The target is a Micrococcaceae protein annotated as "polyketide cyclase / dehydrase and lipid transport", possibly a single domain of it.

Target sequence: MSPWFDRRQPAPAPVAASVHYVSASTNISATRQEVWNFIKPAESSVLVDPQVVRGFSAPGVEGAGEIQVFISIRDGIEHLAAIEVEHVIPYELAVTRTIGDPDSSARSRDFLYDADEGTTVLERGQYFTLPGEAVGQFSQFERHFKLQCQQYVERVRAAVERM

Starting minibinder: GKKIKLTNKKGKVIEVDLSGLSEEVRKDVRKILKKYGLGETSKIGTDIEAVTKMAEFLLELYSRLVNKHGLSKEDARKIVVKFLRAFAKLLQ

Here is the predicted structure of the unmutated complex.
Amino acid sequence: MSPWFDRRQPAPAPVAASVHYVSASTNISATRQEVWNFIKPAESSVLVDPQVVRGFSAPGVEGAGEIQVFISIRDGIEHLAAIEVEHVIPYELAVTRTIGDPDSSARSRDFLYDADEGTTVLERGQYFTLPGEAVGQFSQFERHFKLQCQQYVERVRAAVERM
Amino acid sequence: GKKIKLTNKKGKVIEVDLSGLSEEVRKDVRKILKKYGLGETSKIGTDIEAVTKMAEFLLELYSRLVNKHGLSKEDARKIVVKFLRAFAKLLQ
């Protein structure tokens, strides 16, 4: 109860958490409709993510509010995950969030836009929160998420162009 | 009751608390669980077939909560999360 405790400066305010966005893109020799029709169904994730063995969509709810559930196998162990489709503009934009993700800002975005004749740009982006205590690790977080985006768009390109 | 006990073949028990839902909704949840072999009298497997049933349950549950019972998509998602987390624990 001594006022001396007020003379002790608190530790400097911690660095506030911040939200960041990273993305990667690729050109796909297909129309926006062809690319969209490949990425929209949950089951196509089996062809894109080597760990995923099954993908399902809830019947009767399509587009915004749609729930997709995925089964993956890592080291012989089955894992169950789900996403919500938060926003959709057909043939242009999908925004998804992993259900149960503690990072309330985490979102994946798929953008499609026209490039040269018969060619579509697919951009995958990821929003993430950098905790204030992790500010010195930003480059590691950025590299991690950007690599995931790059791998995704290249796998989609390879799969679509083989059709 | 307002809580559902899920038991795996190893005897692990996870409770899912449905006290925020009406009795009508809770009865439907139990019915859907039983349909997929995930009811309170079942010993739930951890193999690919069992996990497929869990996935199918979650999808039917979400659709039923929104389309039959009129829950908002946000409220239905919260219930789906409870079961998703319970299944994850049963698979560990």

Every structure here, and every gain, loss or neutral effect, is computed rather than measured.

The starting design is the first baseline. Its Tyr62, in helix 2, lies against target Ile67 and hydrogen-bonds to the backbone of target Gly65. Is the Tyr62Lys mutant predicted to bind worse than the baseline?

Result: Yes, far worse, and the mutant cannot be placed reliably on the target. A charged lysine probably suits the nonpolar surface around target Ile67 poorly.

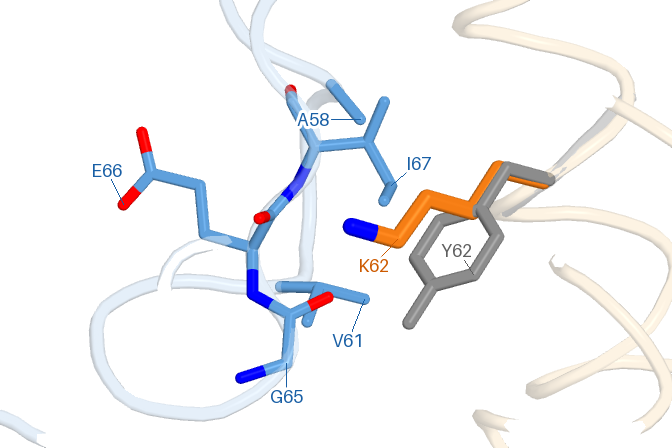
Tyr62Lys overlaid on the baseline pose, with the old side chain gray, the new one orange, and target residues including Gly65 and Ile67 blue. These views use one predicted model apiece and draw its polar contacts as dashes; the text follows the consensus of the predictions, so the two can differ.

Binder Met54, in helix 2, only grazes target Leu80. Does Met54Ile lose or gain predicted affinity?

Result: It loses predicted affinity, and no dependable binding arrangement emerges. The branched isoleucine may fit the helix less well, but the faint original contact explains little.

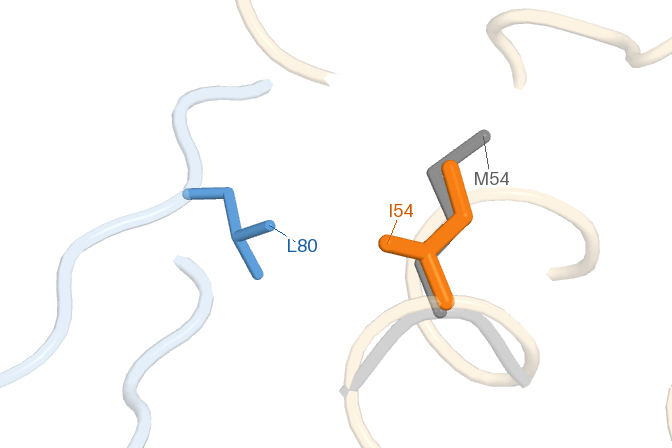
Met54Ile beside target Leu80.

In binder helix 2, Ile48 brushes target Val53, Ile71 and Glu78, while Leu59 rests on target Phe56, Ser57, Ala58, Ile67 and Val69. If we swap in Ile48Leu and Leu59Val, does the binder hold on any differently?

Result: Yes, it is predicted to hold on far better, and both mutations enter the baseline. Leu48 settles against target Ile71, and Val59 keeps the old partners except Ile67. Binder Val51 and Met54 now sit against target Leu80, and binder Glu56 meets target Phe56. The smaller valine may let the helix seat closer to the target's strands, though neither mutation is tested alone.

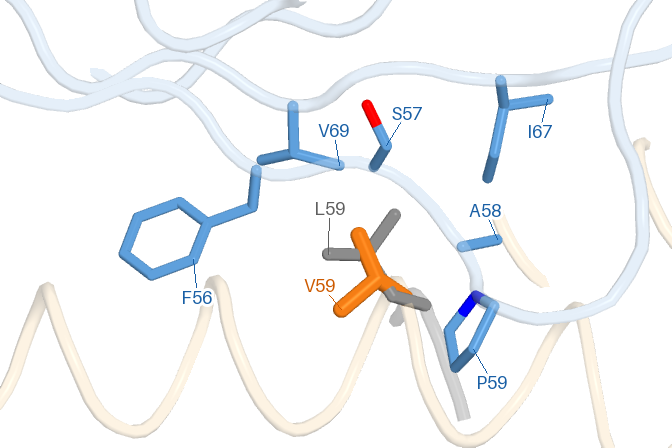
Leu59Val among target Phe56, Ser57, Ala58, Ile67 and Val69.

Binder Ala88, in helix 3, makes no lasting contact with the target. Does Ala88Gln improve or worsen binding?

Result: It improves predicted binding and joins Leu48 and Val59 in the baseline. Gln88 hydrogen-bonds to the backbone of target Leu80. Binder Leu48 also reaches target Glu78, binder Thr52 meets target Phe56, and binder Arg77 packs less against target Glu84 and nears target Arg97. A polar side chain may suit this stretch of strand backbone, though the hydrogen bond itself need not be the cause.

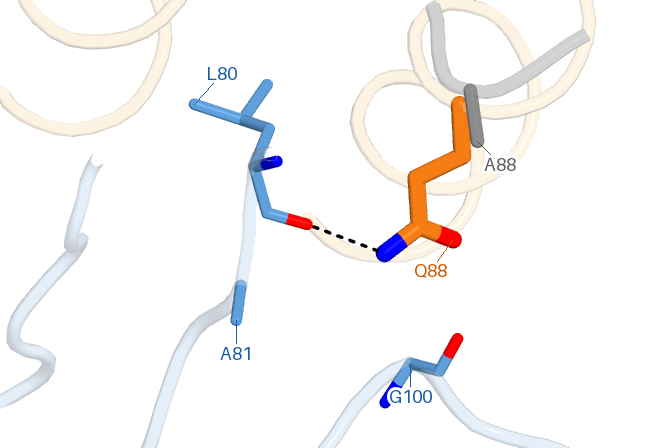
Ala88Gln near target Leu80, Ala81 and Gly100.

In binder helix 3, Arg85 leans on target loop residues Gly100 and Pro102, and Leu91 skims target Glu78 and Leu80. Is the mutant with Arg85Thr and Leu91Met worse at binding than the baseline?

Result: No, they are predicted to be comparable, so the baseline stands. Met91 lies against target Glu78, His79 and Leu80, while Thr85 hardly reaches target Gly100. The changes may cancel, or both may matter little.

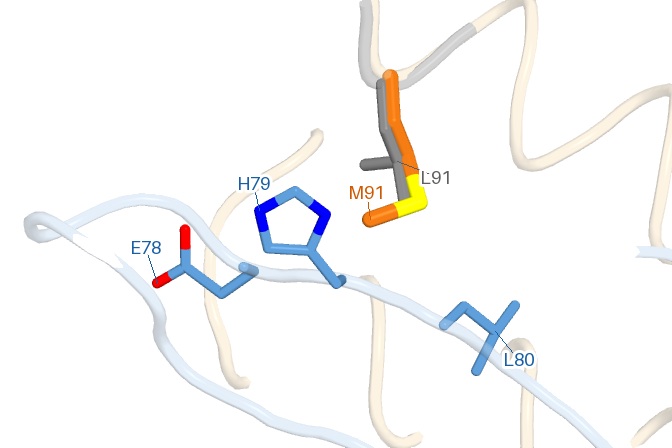
Leu91Met beside target Glu78, His79 and Leu80.

Binder Glu56, in helix 2, touches target Phe56. Could you tell me whether Glu56Ile loses or gains affinity?

Result: Neither gain nor loss is predicted, and Glu56 stays. Isoleucine touches the same ring, suggesting that a more hydrophobic side chain adds little here.

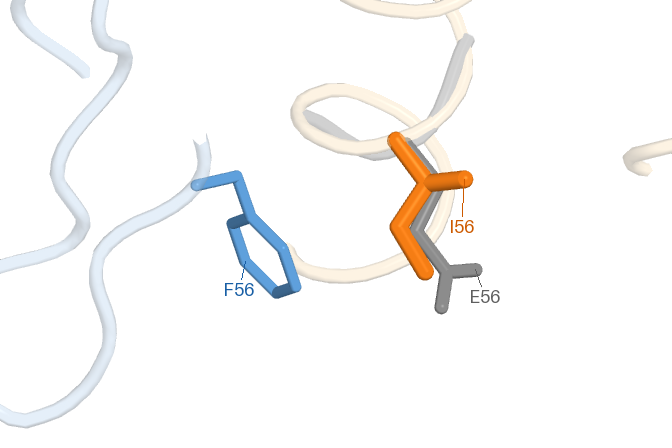
Binder mutation Glu56Ile next to target Phe56.

Binder Asn67, in helix 2, hydrogen-bonds to the backbone of target loop residue Gly60. With Asn67Leu swapped in, does the binder's hold change?

Result: Not really; the modelled hold is much as before, and Asn67 stays. Leucine rests on target Gly60 and Val61, so nonpolar contact may make up for the lost hydrogen bond.

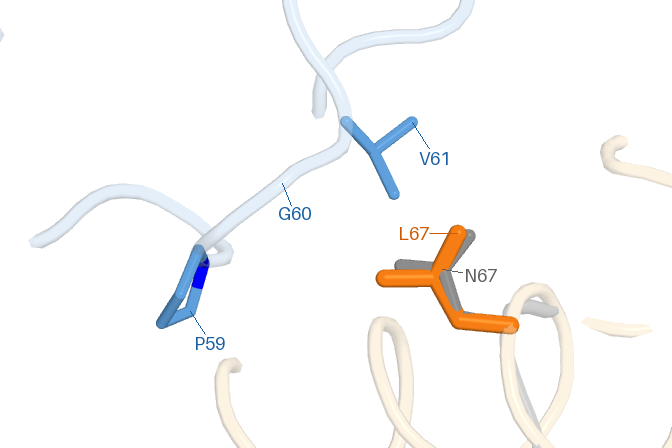
Asn67Leu by target Pro59, Gly60 and Val61.

Binder Val80, in helix 3, has no consistent partner on the target. Can you tell whether Val80Phe improves or worsens binding?

Result: Neither; the prediction is neutral, and Val80 stays. The ring reaches target Ile67, Val69, Ala82 and Ile99, but binder Arg77 loses its contact with Ile67. The new packing may partly just replace the old.

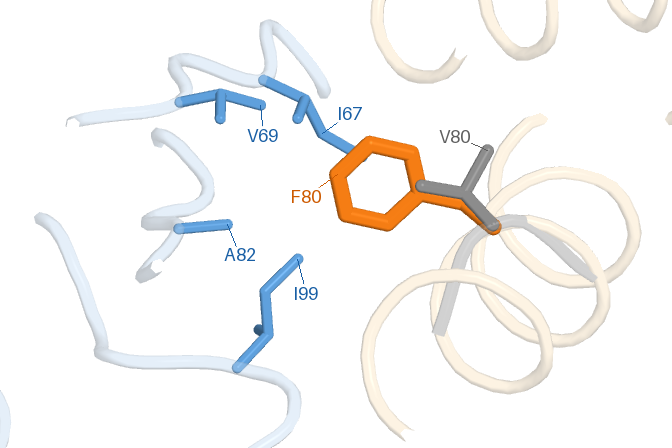
Val80Phe among target Ile67, Val69, Ala82 and Ile99.

Binder Arg77, in helix 3, forms a salt bridge with target Glu84, lies along target Ile67 and Ile99, and sits near the like charge of target Arg97. Is Arg77Glu worse at binding than the baseline?

Result: Yes, it is predicted to be far worse and is dropped. Glu77 pairs with target Arg97 and still touches Ile99, but puts a negative charge beside target Glu84. Binder Tyr62 also loses contact with target Ala58 and Val61. The new salt bridge apparently cannot repay the repulsion and lost packing.

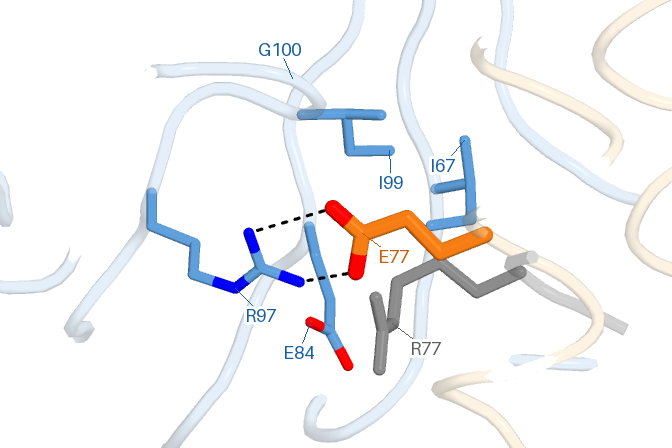
Arg77Glu with target Ile67, Glu84, Arg97 and Ile99.

Binder Glu56 contacts target Phe56, and binder Arg85 contacts target Gly100 and Pro102. Does combining Glu56Val with Arg85Thr lose or gain affinity?

Result: Computed affinity is about the same, and neither is kept. Val56 still meets target Phe56, while Thr85 just brushes target Gly100. Binder Leu84 gains target Ile99 and binder Thr52 loses target Phe56, perhaps an even trade.

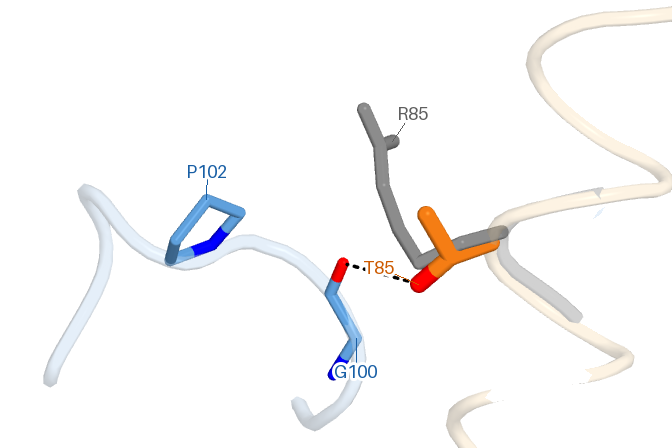
Arg85Thr near target Gly100 and Pro102.

If Arg85Val alone shortens the binder side chain resting on target Gly100 and Pro102, does the binder hold on any differently?

Result: Not really; the predicted hold is similar, and the baseline is unchanged. Valine scarcely reaches target Gly100, which suggests this loop contact is dispensable.

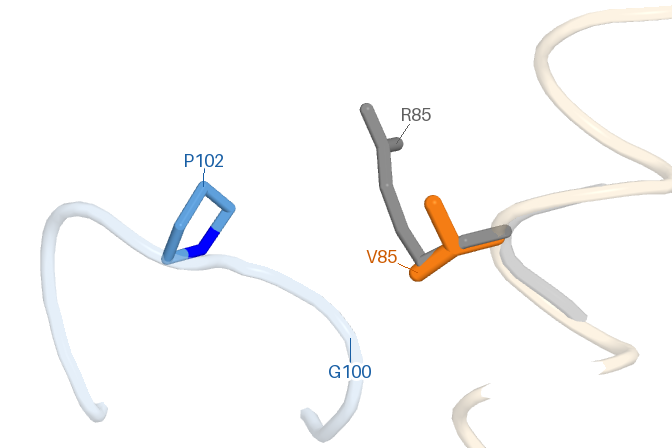
Arg85Val near target Gly100 and Pro102.

Arg85Met puts a long, uncharged side chain at the same binder position, opposite target Gly100 and Pro102. Does it improve or worsen binding?

Result: Neither; it looks neutral in the prediction, and Arg85 stays. Methionine preserves both contacts, so the positive charge seems no more necessary than the length.

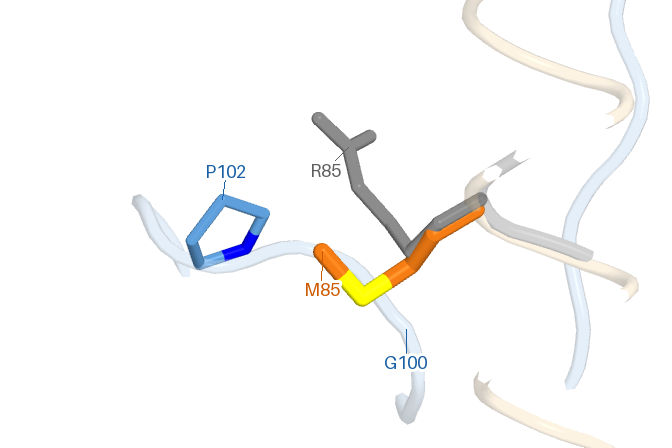
Arg85Met near target Gly100 and Pro102.

Binder Val59 sits on target Phe56, Ser57, Ala58 and Val69, and binder Leu84, in helix 3, on target Leu80. Is the mutant with Val59Leu and Leu84Val worse at binding than the baseline?

Result: Yes, predicted binding is far worse, and both are dropped. Leu59 keeps the same partners, but Val84 leaves target Leu80 and only grazes target Ala82 and Ile99. Binder Met54 also loses target Leu80, and binder Glu56 loses target Phe56. Extra bulk at 59 may lift helix 2 while the shorter residue at 84 leaves a gap, but their shares cannot be separated.

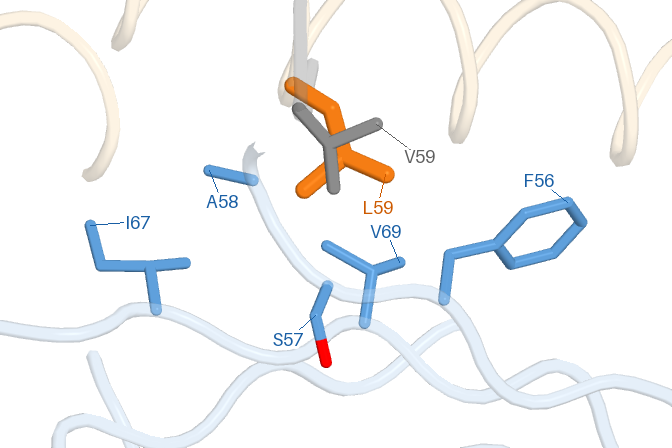
Val59Leu among target Phe56, Ser57, Ala58 and Val69.

In binder helix 2, Thr52 touches target Phe56, while Tyr62 lies against target Ala58, Val61 and Ile67 and hydrogen-bonds to the Gly65 backbone. Do Thr52Leu and Tyr62Met together lose or gain affinity?

Result: Neither gain nor loss is expected, and the baseline stands. Leu52 meets target Arg54 and Ile71, and Met62 keeps target Ala58 and Ile67 without the hydrogen bond. Nonpolar bulk may be the main need at 62, although Leu52, or a new hydrogen bond from binder Lys73 to the backbone of target Glu62, could mask a cost.

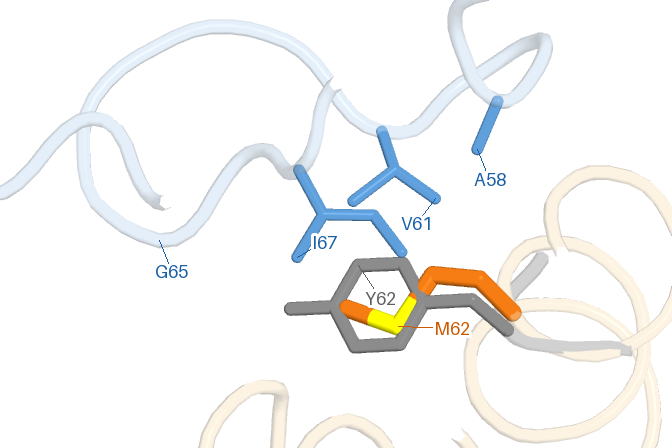
Tyr62Met with target Ala58, Val61, Gly65 and Ile67.

In binder helix 2, Ala55 nestles against target Phe56 and Ile71, and Glu56 touches that same phenylalanine. If we swap in Ala55Arg and Glu56Leu, does the hold change?

Result: Yes, the binder is predicted to lose much of its hold, leaving no trustworthy model of the complex, and neither mutation is kept. Since binder position 56 tolerates isoleucine and valine, the likelier cause is a large, charged arginine crowding a tight nonpolar site.

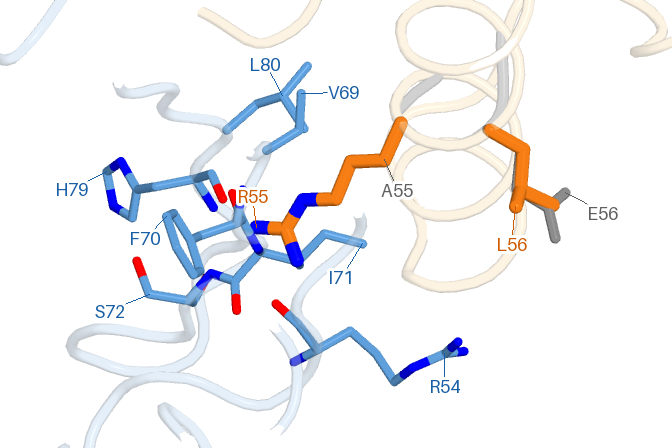
Ala55Arg and Glu56Leu overlaid on the baseline pose, near target Arg54, Val69, Ile71 and Leu80.

Binder Gln88 hydrogen-bonds to the backbone of target Leu80. Does Gln88Ser improve or worsen binding?

Result: Neither; it is computed to be neutral, and Gln88 stays. Serine makes only glancing contact with target Leu80, so the hydrogen bond does not fully explain glutamine's advantage over alanine.

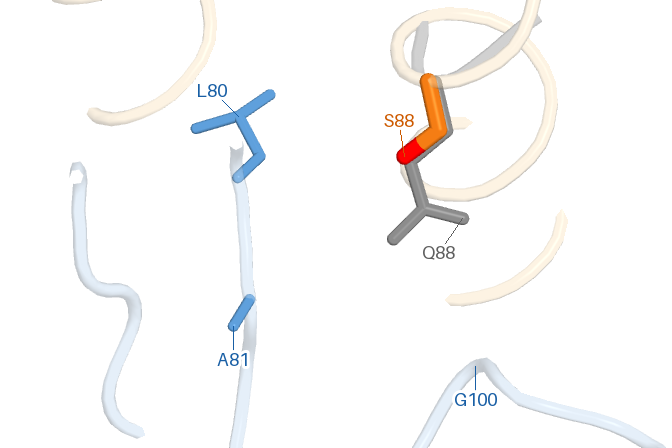
Gln88Ser near target Leu80, Ala81 and Gly100.

Binder Leu58, in helix 2, contacts target Val69 and Leu80, and binder Phe87, in helix 3, also covers Leu80. Is the mutant with Leu58Val and Phe87Glu worse at binding than the baseline?

Result: Yes, it is predicted to be far worse, and its position on the target is uncertain. Shortening one side chain and charging the other probably strips the hydrophobic cover from target Leu80, though either mutation could dominate.

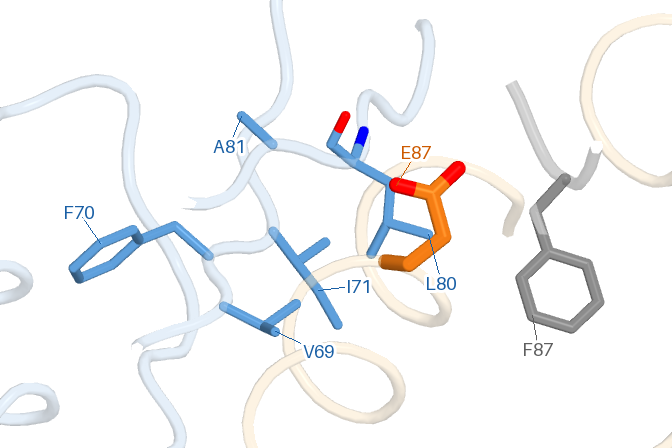
Phe87Glu overlaid on the baseline pose, near target Val69, Ile71 and Leu80.

The best design of the series carries Ile48Leu, Leu59Val and Ala88Gln. Its interface is modelled with confidence, and it is predicted to bind far better than the start.

Final sequence: GKKIKLTNKKGKVIEVDLSGLSEEVRKDVRKILKKYGLGETSKIGTDLEAVTKMAEFLVELYSRLVNKHGLSKEDARKIVVKFLRAFQKLLQ

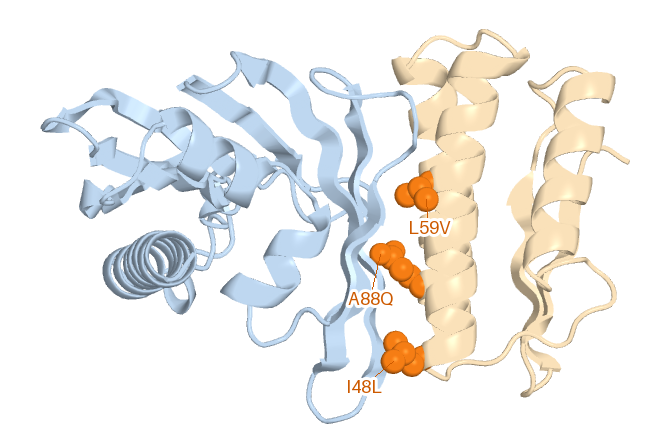
The final complex, with the target pale blue, the binder pale orange, and the side chains that differ from the start as orange spheres.

Against this target, the predictions favor closely fitted nonpolar side chains over the strand surface formed by target Phe56, Ile67, Val69, Ile71 and Leu80. On binder helix 2, that means leucine at 48 together with valine at 59, methionine at 54, a small residue at 55, leucine at 58, and a large uncharged residue at 62. On helix 3, they favor arginine at 77 opposite target Glu84, leucine at 84 and phenylalanine at 87 over target Leu80, and a polar glutamine or serine at 88.

Binder positions 56 and 85 tolerate several side chains, and extra hydrophobic contact at 52, 67, 80 or 91 brings no predicted gain in the mutants tried. The predictions disfavor lysine at 62, isoleucine at 54 and glutamate at 77. On the evidence of paired mutations only, they also disfavor added bulk at 55 or 59, shorter side chains at 58 or 84, and a negative charge at 87.